# Edits to a minibinder against 14 kDa phosphohistidine phosphatase

The target was the amniote 14 kDa phosphohistidine phosphatase, an enzyme that removes phosphate from phosphorylated histidine. The site consisted mostly of loops, with part of a helix and two strand residues, and it mixed charged groups with tyrosine, methionine and glycine surfaces.

Target sequence: MAAAGLAQIPDVDIDSDGVFKYVLIRVHAAPPSEAPGGESKDIVRGYKWAEYHADIYDKVSGELQKKGHDCECLGGGRISHQSQDRKIHVYGYSMGYGRAQHSVSTEKIRAKYPDYEVTWADDGY

Starting sequence of the 79-residue binder: GPVPESLTEAEAMRTMREWIGILEDALRKGDRERLEPFRSPESMAMFALAGKAAKTGEAKALYKALIYAMGRFERFRDQ

Backbone model:
Amino acid sequence: MAAAGLAQIPDVDIDSDGVFKYVLIRVHAAPPSEAPGGESKDIVRGYKWAEYHADIYDKVSGELQKKGHDCECLGGGRISHQSQDRKIHVYGYSMGYGRAQHSVSTEKIRAKYPDYEVTWADDGY
Amino acid sequence: GPVPESLTEAEAMRTMREWIGILEDALRKGDRERLEPFRSPESMAMFALAGKAAKTGEAKALYKALIYAMGRFERFRDQ
Repeated sequence: MAAAGLAQIPDVDIDSDGVFKYVLIRVHAAPPSEAPGGESKDIVRGYKWAEYHADIYDKVSGELQKKGHDCECLGGGRISHQSQDRKIHVYGYSMGYGRAQHSVSTEKIRAKYPDYEVTWADDGY
Repeated sequence: GPVPESLTEAEAMRTMREWIGILEDALRKGDRERLEPFRSPESMAMFALAGKAAKTGEAKALYKALIYAMGRFERFRDQ
């Protein structure tokens, strides 16, 4: 049986309703030696339980490392998720990890929530 | 000065120890002015280089400590 591949890892996993921290994570294929430079994909993770951006990255990267995937944090921000209005707004940054490329995060979120208005901005916290 | 193309692990560890010390002291004192240079593009580039250079467990622990110190600065700024 093949180990869990990149396709088995959801592109987006975010809480509903509220304002919460999120990170954009680059996940490398396992095994890493299969292709030149290795295959990777970027995933969005955001949770209300997280006090710090690092809490999210540590938990998610720890779980993925147990499955053989190297990870790196590409930055963070915040997500405002208003499910009743079908609106998601992506903004802000992480002081430690920097600002995620919110346009990348938004494209992935739109794929999961095709009937939502998903917007982003490079301002705010 | 200019941001180097790369850091050795030893250079990264020395730099991270200095930054953590400065950040923690400024946070204890509530010194907003001392903290603001850490947001500069130069500082952010150096943070990224330090993270990339951190290969040993000790260096990775310092990088994690730096990231959490920046998280505490983020919370302080939000007040």

All structures and binding effects described here were computed, and none was measured. Each mutant was compared with the parent sequence, meaning the best design at that point, and edits were carried forward only where stated.

## Arg72 to Lys and Glu74 to Asp

In binder helix 4, Arg72 lay against target Tyr52 and Glu74 against target Met95. Shortening them to Lys and Asp was predicted to be severely damaging. No reliable complex was obtained. Both charges were conserved, suggesting that reach or shape mattered at one or both positions.

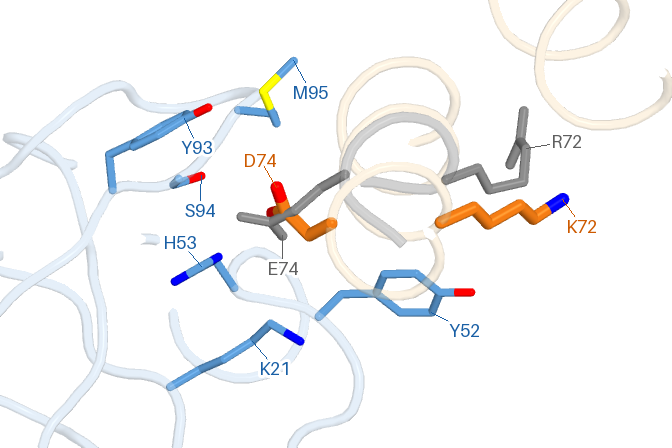
Binder Arg72 to Lys and Glu74 to Asp, with old side chains gray, new ones orange, and target residues including Tyr52 and Met95 blue. Throughout, dashed lines are the polar contacts of just the one model drawn; the text counts only contacts that most of the models share.

## Tyr68 to Val

Val replaced binder Tyr68, a helix 4 residue that rested on target Tyr52 and Ala54 and hydrogen-bonded to target Asp55 and Asp58. The modelled interaction became far weaker, and the binder could not be placed with confidence. Val probably lacked both the ring surface and the hydroxyl this patch needed.

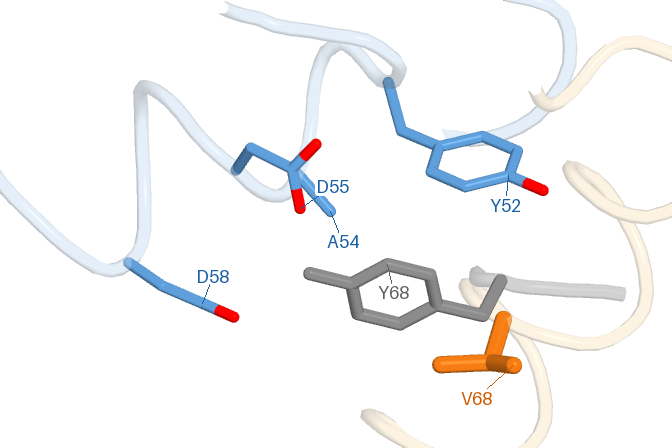
Binder Tyr68 to Val, overlaid on the parent pose, with target Tyr52, Ala54, Asp55 and Asp58.

## Arg39 to Trp and Arg75 to Trp

Binder Arg39, in helix 2, grazed target Met95, while binder Arg75, in helix 4, contacted target Tyr52 and formed a salt bridge with target Glu51. Changing both to Trp gave a poorer predicted binder with an uncertain orientation. Either bulky ring may have fitted badly.

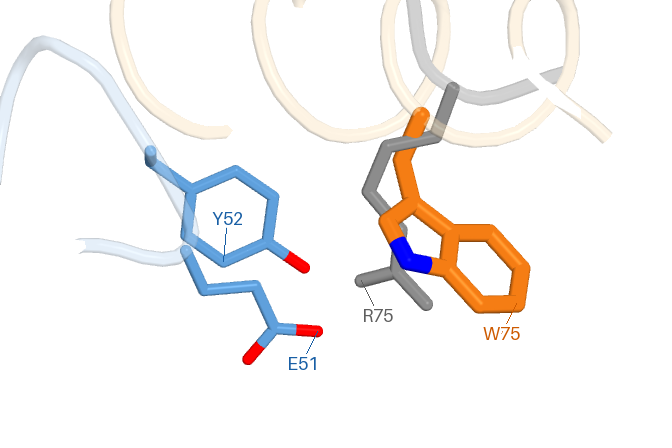
Binder Arg75 to Trp, with target Glu51 and Tyr52.

## Tyr68 to Val and Arg75 to His

This mutant combined Val at binder Tyr68, the partner of target Asp55 and Asp58, with His at binder Arg75, the partner of target Glu51. The pair was predicted to destabilize the complex greatly, leaving no dependable pose. Val68 alone had done likewise, so the effect of His75 remained unknown.

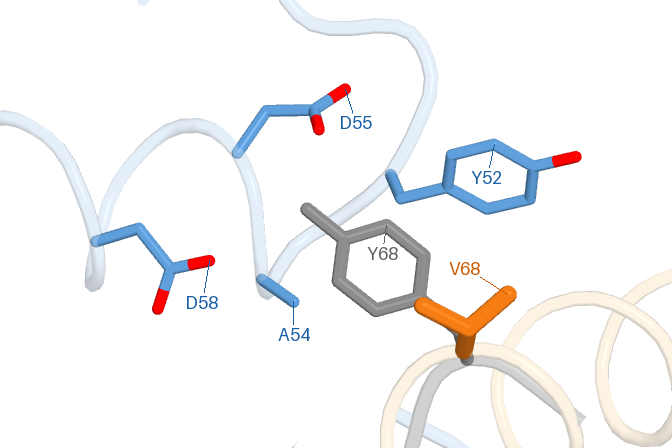
Binder Tyr68 to Val, superimposed on the parent pose, with target Tyr52, Ala54, Asp55 and Asp58.

## Phe47 to Thr

Binder Phe47, in helix 3, had no consistent target contact and was changed to Thr. The edit was predicted to be highly advantageous and was carried forward. Thr47 only brushed target Gly96, but binder Met44 now settled against target Met95. Removing the large ring may have let helix 3 fit more closely to this loop.

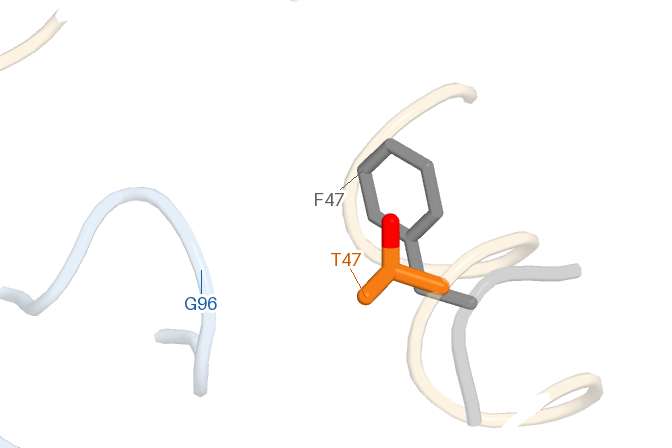
Binder Phe47 to Thr, with target Gly96.

## Arg39 to Phe and Gly71 to Ser

Phe replaced binder Arg39, at the edge of target Met95, and Ser replaced binder Gly71, a helix 4 residue just touching target Tyr52. The result was a much poorer predicted binder without a well-defined pose. Crowding by the added Ser side chain was plausible, although the edits were not separated.

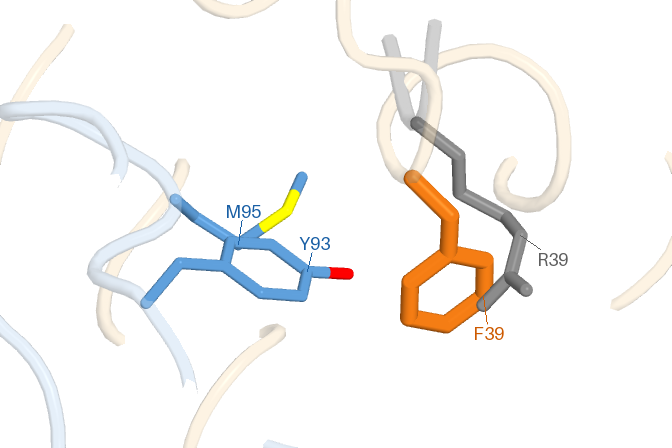
Binder Arg39 to Phe, with target Tyr93 and Met95.

## Arg72 to Tyr and Arg77 to Glu

Binder Arg72, on target Tyr52, became Tyr, and binder Arg77 became Glu. From helix 4, Arg77 had hydrogen-bonded to target Tyr93, contacted target Met95 and Tyr125, and sat near the like charge of target Arg78. The modelled interaction weakened. Tyr72 still lay on target Tyr52, whereas Glu77 kept only a faint contact with target Met95. Lost packing may have outweighed any relief of charge repulsion, though Tyr72 could also have contributed.

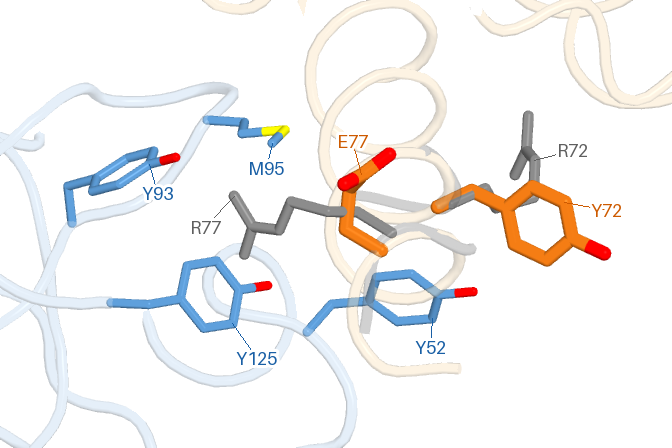
Binder Arg72 to Tyr and Arg77 to Glu, with target Tyr52, Tyr93, Met95 and Tyr125.

## Tyr63 to His

Binder Tyr63, in helix 4, lightly touched target Tyr97. His was predicted to be tolerated there, with no clear change, and the parent sequence was retained. His63 made no stable target contact. Binder Asp78 gained packing against target Tyr125 while binder Glu74 lost its hydrogen bond to the target Met95 backbone, changes that may have cancelled out.

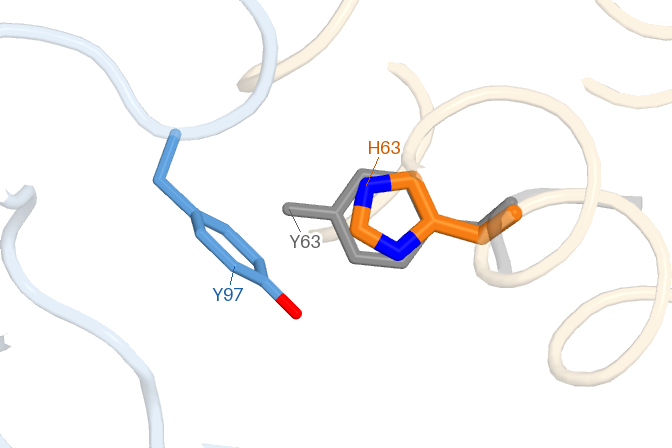
Binder Tyr63 to His, with target Tyr97.

## Thr47 to Tyr and Tyr63 to Ile

Binder Thr47 and Tyr63, in marginal contact with target Gly96 and Tyr97 respectively, became Tyr and Ile. Together they were predicted to be very damaging, and no trustworthy pose emerged. An aromatic ring at position 47 may have obstructed the target loop, but Ile63 could have shared responsibility.

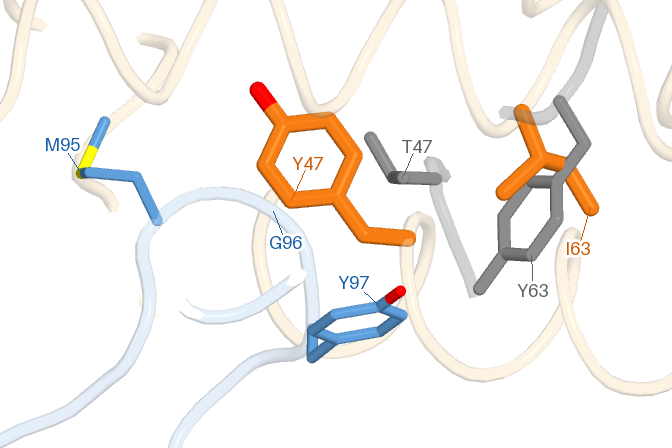
Binder Thr47 to Tyr and Tyr63 to Ile, with target Met95, Gly96 and Tyr97.

## Arg77 to Ile

Ile replaced binder Arg77, which touched target Tyr93, Met95 and Tyr125 near target Arg78. Predicted binding was about the same, and the edit was not kept. Ile77 preserved the packing against target Met95, and binder Glu74 picked up contact with target Tyr125. The hydrogen bond to target Tyr93 therefore seemed dispensable.

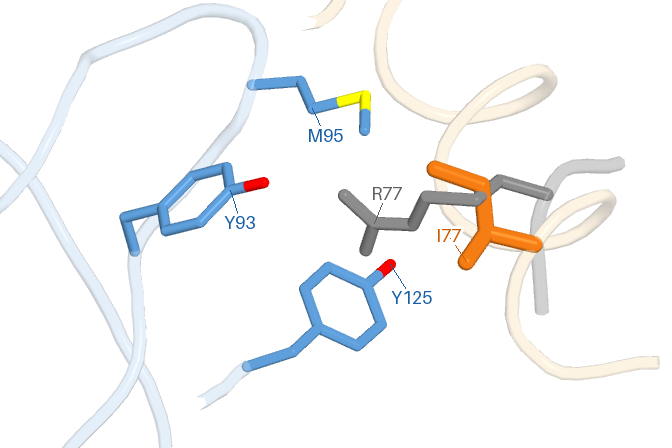
Binder Arg77 to Ile, with target Tyr93, Met95 and Tyr125.

## Tyr63 to Leu

Binder Tyr63, at the fringe of target Tyr97, was changed to Leu. This was predicted to destabilize the complex. Leu63 had no persistent target contact, but neither had the tolerated His, so contacts did not explain the difference. A flat ring may suit this part of the binder better than a branched chain.

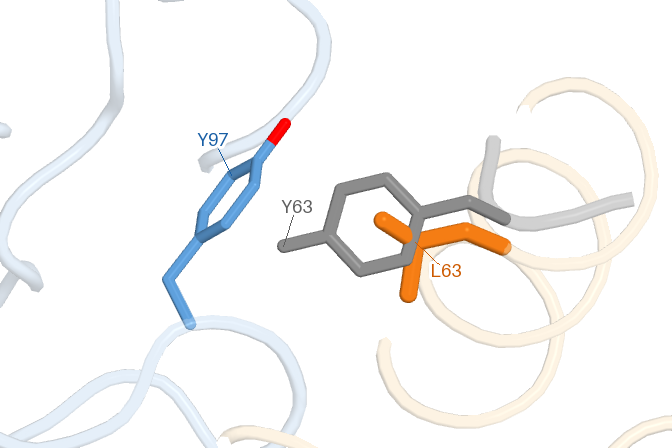
Binder Tyr63 to Leu, with target Tyr97.

## Tyr68 to Gly and Arg75 to Leu

Gly replaced binder Tyr68, which hydrogen-bonded to target Asp55 and Asp58, and Leu replaced binder Arg75, which paired with target Glu51. The modelled interaction got much weaker, and the binding geometry was unresolved. Gly removes the side chain and tends to loosen helices, so the result agreed with a need for Tyr68 without isolating it.

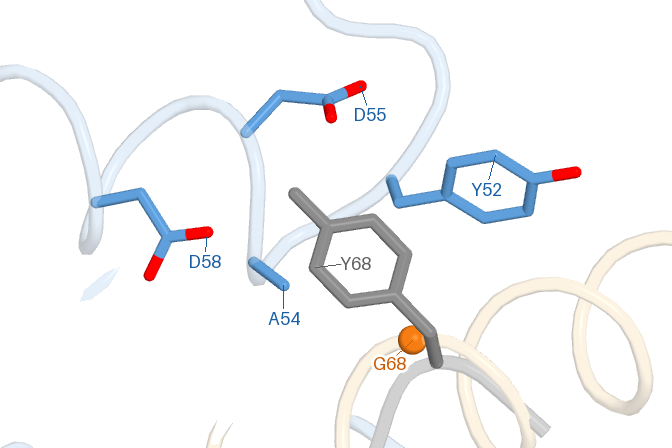
Binder Tyr68 to Gly, with target Tyr52, Ala54, Asp55 and Asp58.

## Glu74 to Trp

Binder Glu74 lay against target Met95 and hydrogen-bonded to its backbone and to target His53. Trp in its place made a far poorer predicted binder that could not be reliably positioned. The large indole probably could neither fit this polar spot nor accept hydrogen bonds as the carboxylate had.

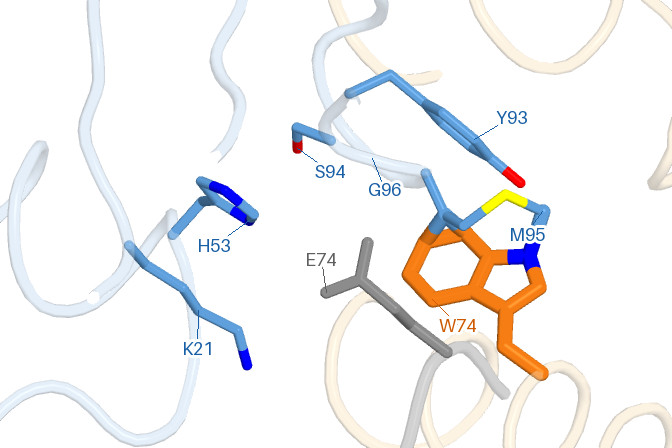
Binder Glu74 to Trp, with target residues including Lys21, His53 and Met95.

## Gly71 to Met

Met was introduced at binder Gly71, which skimmed target Tyr52. A large destabilization of the complex was predicted, with no credible pose. As the earlier Ser-containing mutant had hinted, helix 4 may have passed too close to the target here to admit a side chain.

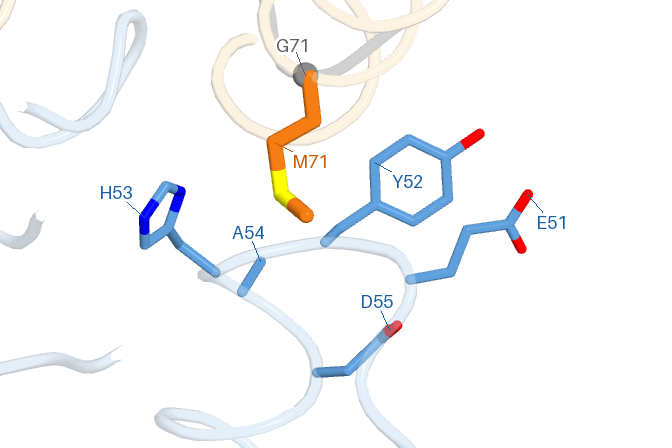
Binder Gly71 to Met, overlaid on the parent pose, with target residues Glu51 through Asp55.

## Met70 to Leu and Arg75 to Asn

In helix 4, binder Met70 covered target Met95 and Gly96, and binder Arg75 lay along target Tyr52 while salt-bridging target Glu51. With Leu and Asn in their places, the modelled interaction got stronger, and both edits entered the parent sequence. Leu70 kept the same partners, Asn75 hydrogen-bonded to target Lys21 and the target Glu51 backbone, and binder Thr47 rested more fully on target Gly96. Shorter, less flexible side chains may have been easier to order at the interface, but neither edit could be credited alone.

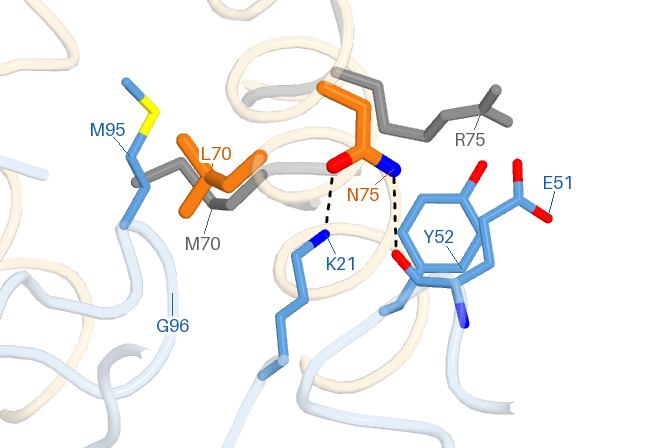
Binder Met70 to Leu and Arg75 to Asn, with target Lys21, Glu51, Tyr52, Met95 and Gly96.

## Phe38 to Leu and Asp78 to Lys

Binder Phe38, in helix 2, scarcely reached target Met95, while binder Asp78, in helix 4, salt-bridged target Arg78 and contacted target Tyr125. Their replacement by Leu and Lys was predicted to be damaging. Leu38 kept its slight contact, but Lys78 had no steady partner. Binder Met44 and Arg77 both lost their packing with target Met95, and Arg77 its hydrogen bond to target Tyr93. Charge reversal opposite target Arg78 was the likelier cause, though it was not tested separately.

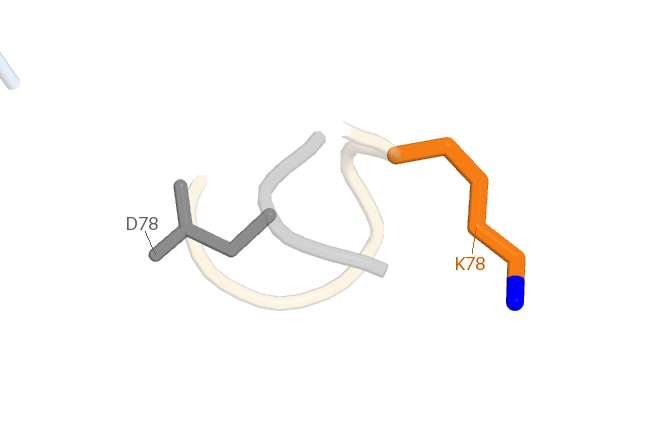
Binder Asp78 to Lys, with the parent binder overlaid on the new pose and no target residue near enough to draw.

## Phe73 to Ala

Binder Phe73, which leaned on target Met95 from helix 4, was truncated to Ala. The edit was predicted to stabilize the complex and was kept. Ala73 hardly touched target Met95, but binder Arg39 now lay against that residue, and binder Met44 reached target Gly98. Binder Thr47 lost its packing with target Gly96, and binder Arg77 lost its contacts with target Tyr93 and Met95. Removing the ring may have let helices 2 and 3 settle around the loop more favorably.

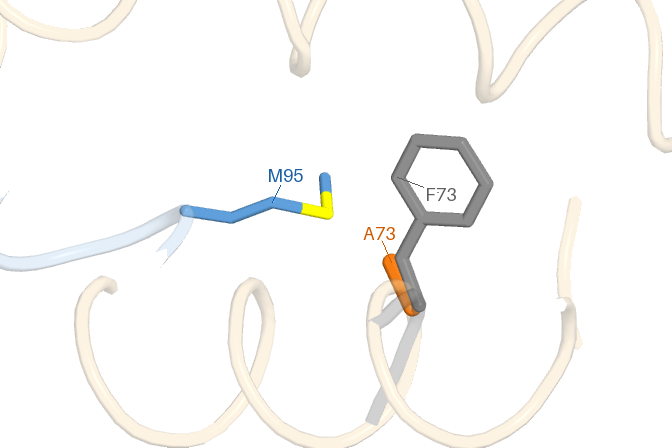
Binder Phe73 to Ala, with target Met95.

## Phe47 to Thr, Met70 to Leu, Phe73 to Ala and Arg75 to Asn combined

The best design carried these four edits. It was a far better predicted binder than the start, and its interface was modelled with confidence.

Final sequence: GPVPESLTEAEAMRTMREWIGILEDALRKGDRERLEPFRSPESMAMTALAGKAAKTGEAKALYKALIYALGRAENFRDQ

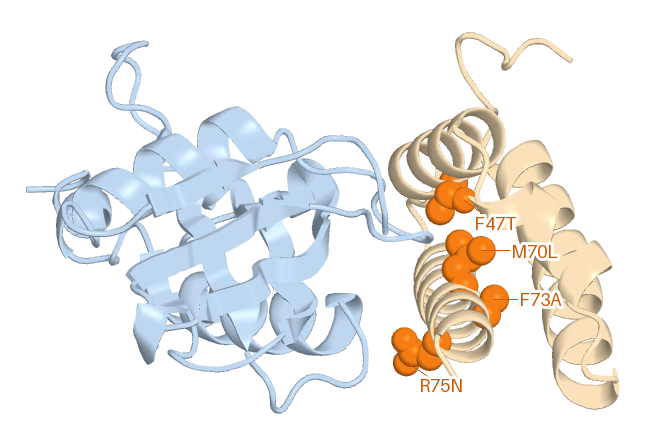
The final complex, with the target pale blue, the binder pale orange and side chains differing from the start as orange spheres.

The predictions favored an interface carried by binder helix 4. Its main anchors appeared to be Tyr68, whose ring and hydroxyl suited target Tyr52, Ala54, Asp55 and Asp58, and Glu74, whose carboxylate met target Lys21, His53 and the Met95 backbone. An acidic residue at binder position 78 complemented target Arg78. Binder Leu70, hydrophobic against target Met95, and the short, polar Asn75 were favored as a pair. Binder Lys64 salt-bridged target Asp58, and binder Met44 and Ile67 covered the target's Met95 loop, although these three were never varied.

The predictions also favored leaving room, with small residues at binder positions 47, 71 and 73. They argued against bulk at those positions, loss of Tyr68, Trp at 74, Leu at 63 and, less certainly, a shortened acid at 74 or a positive charge facing target Arg78.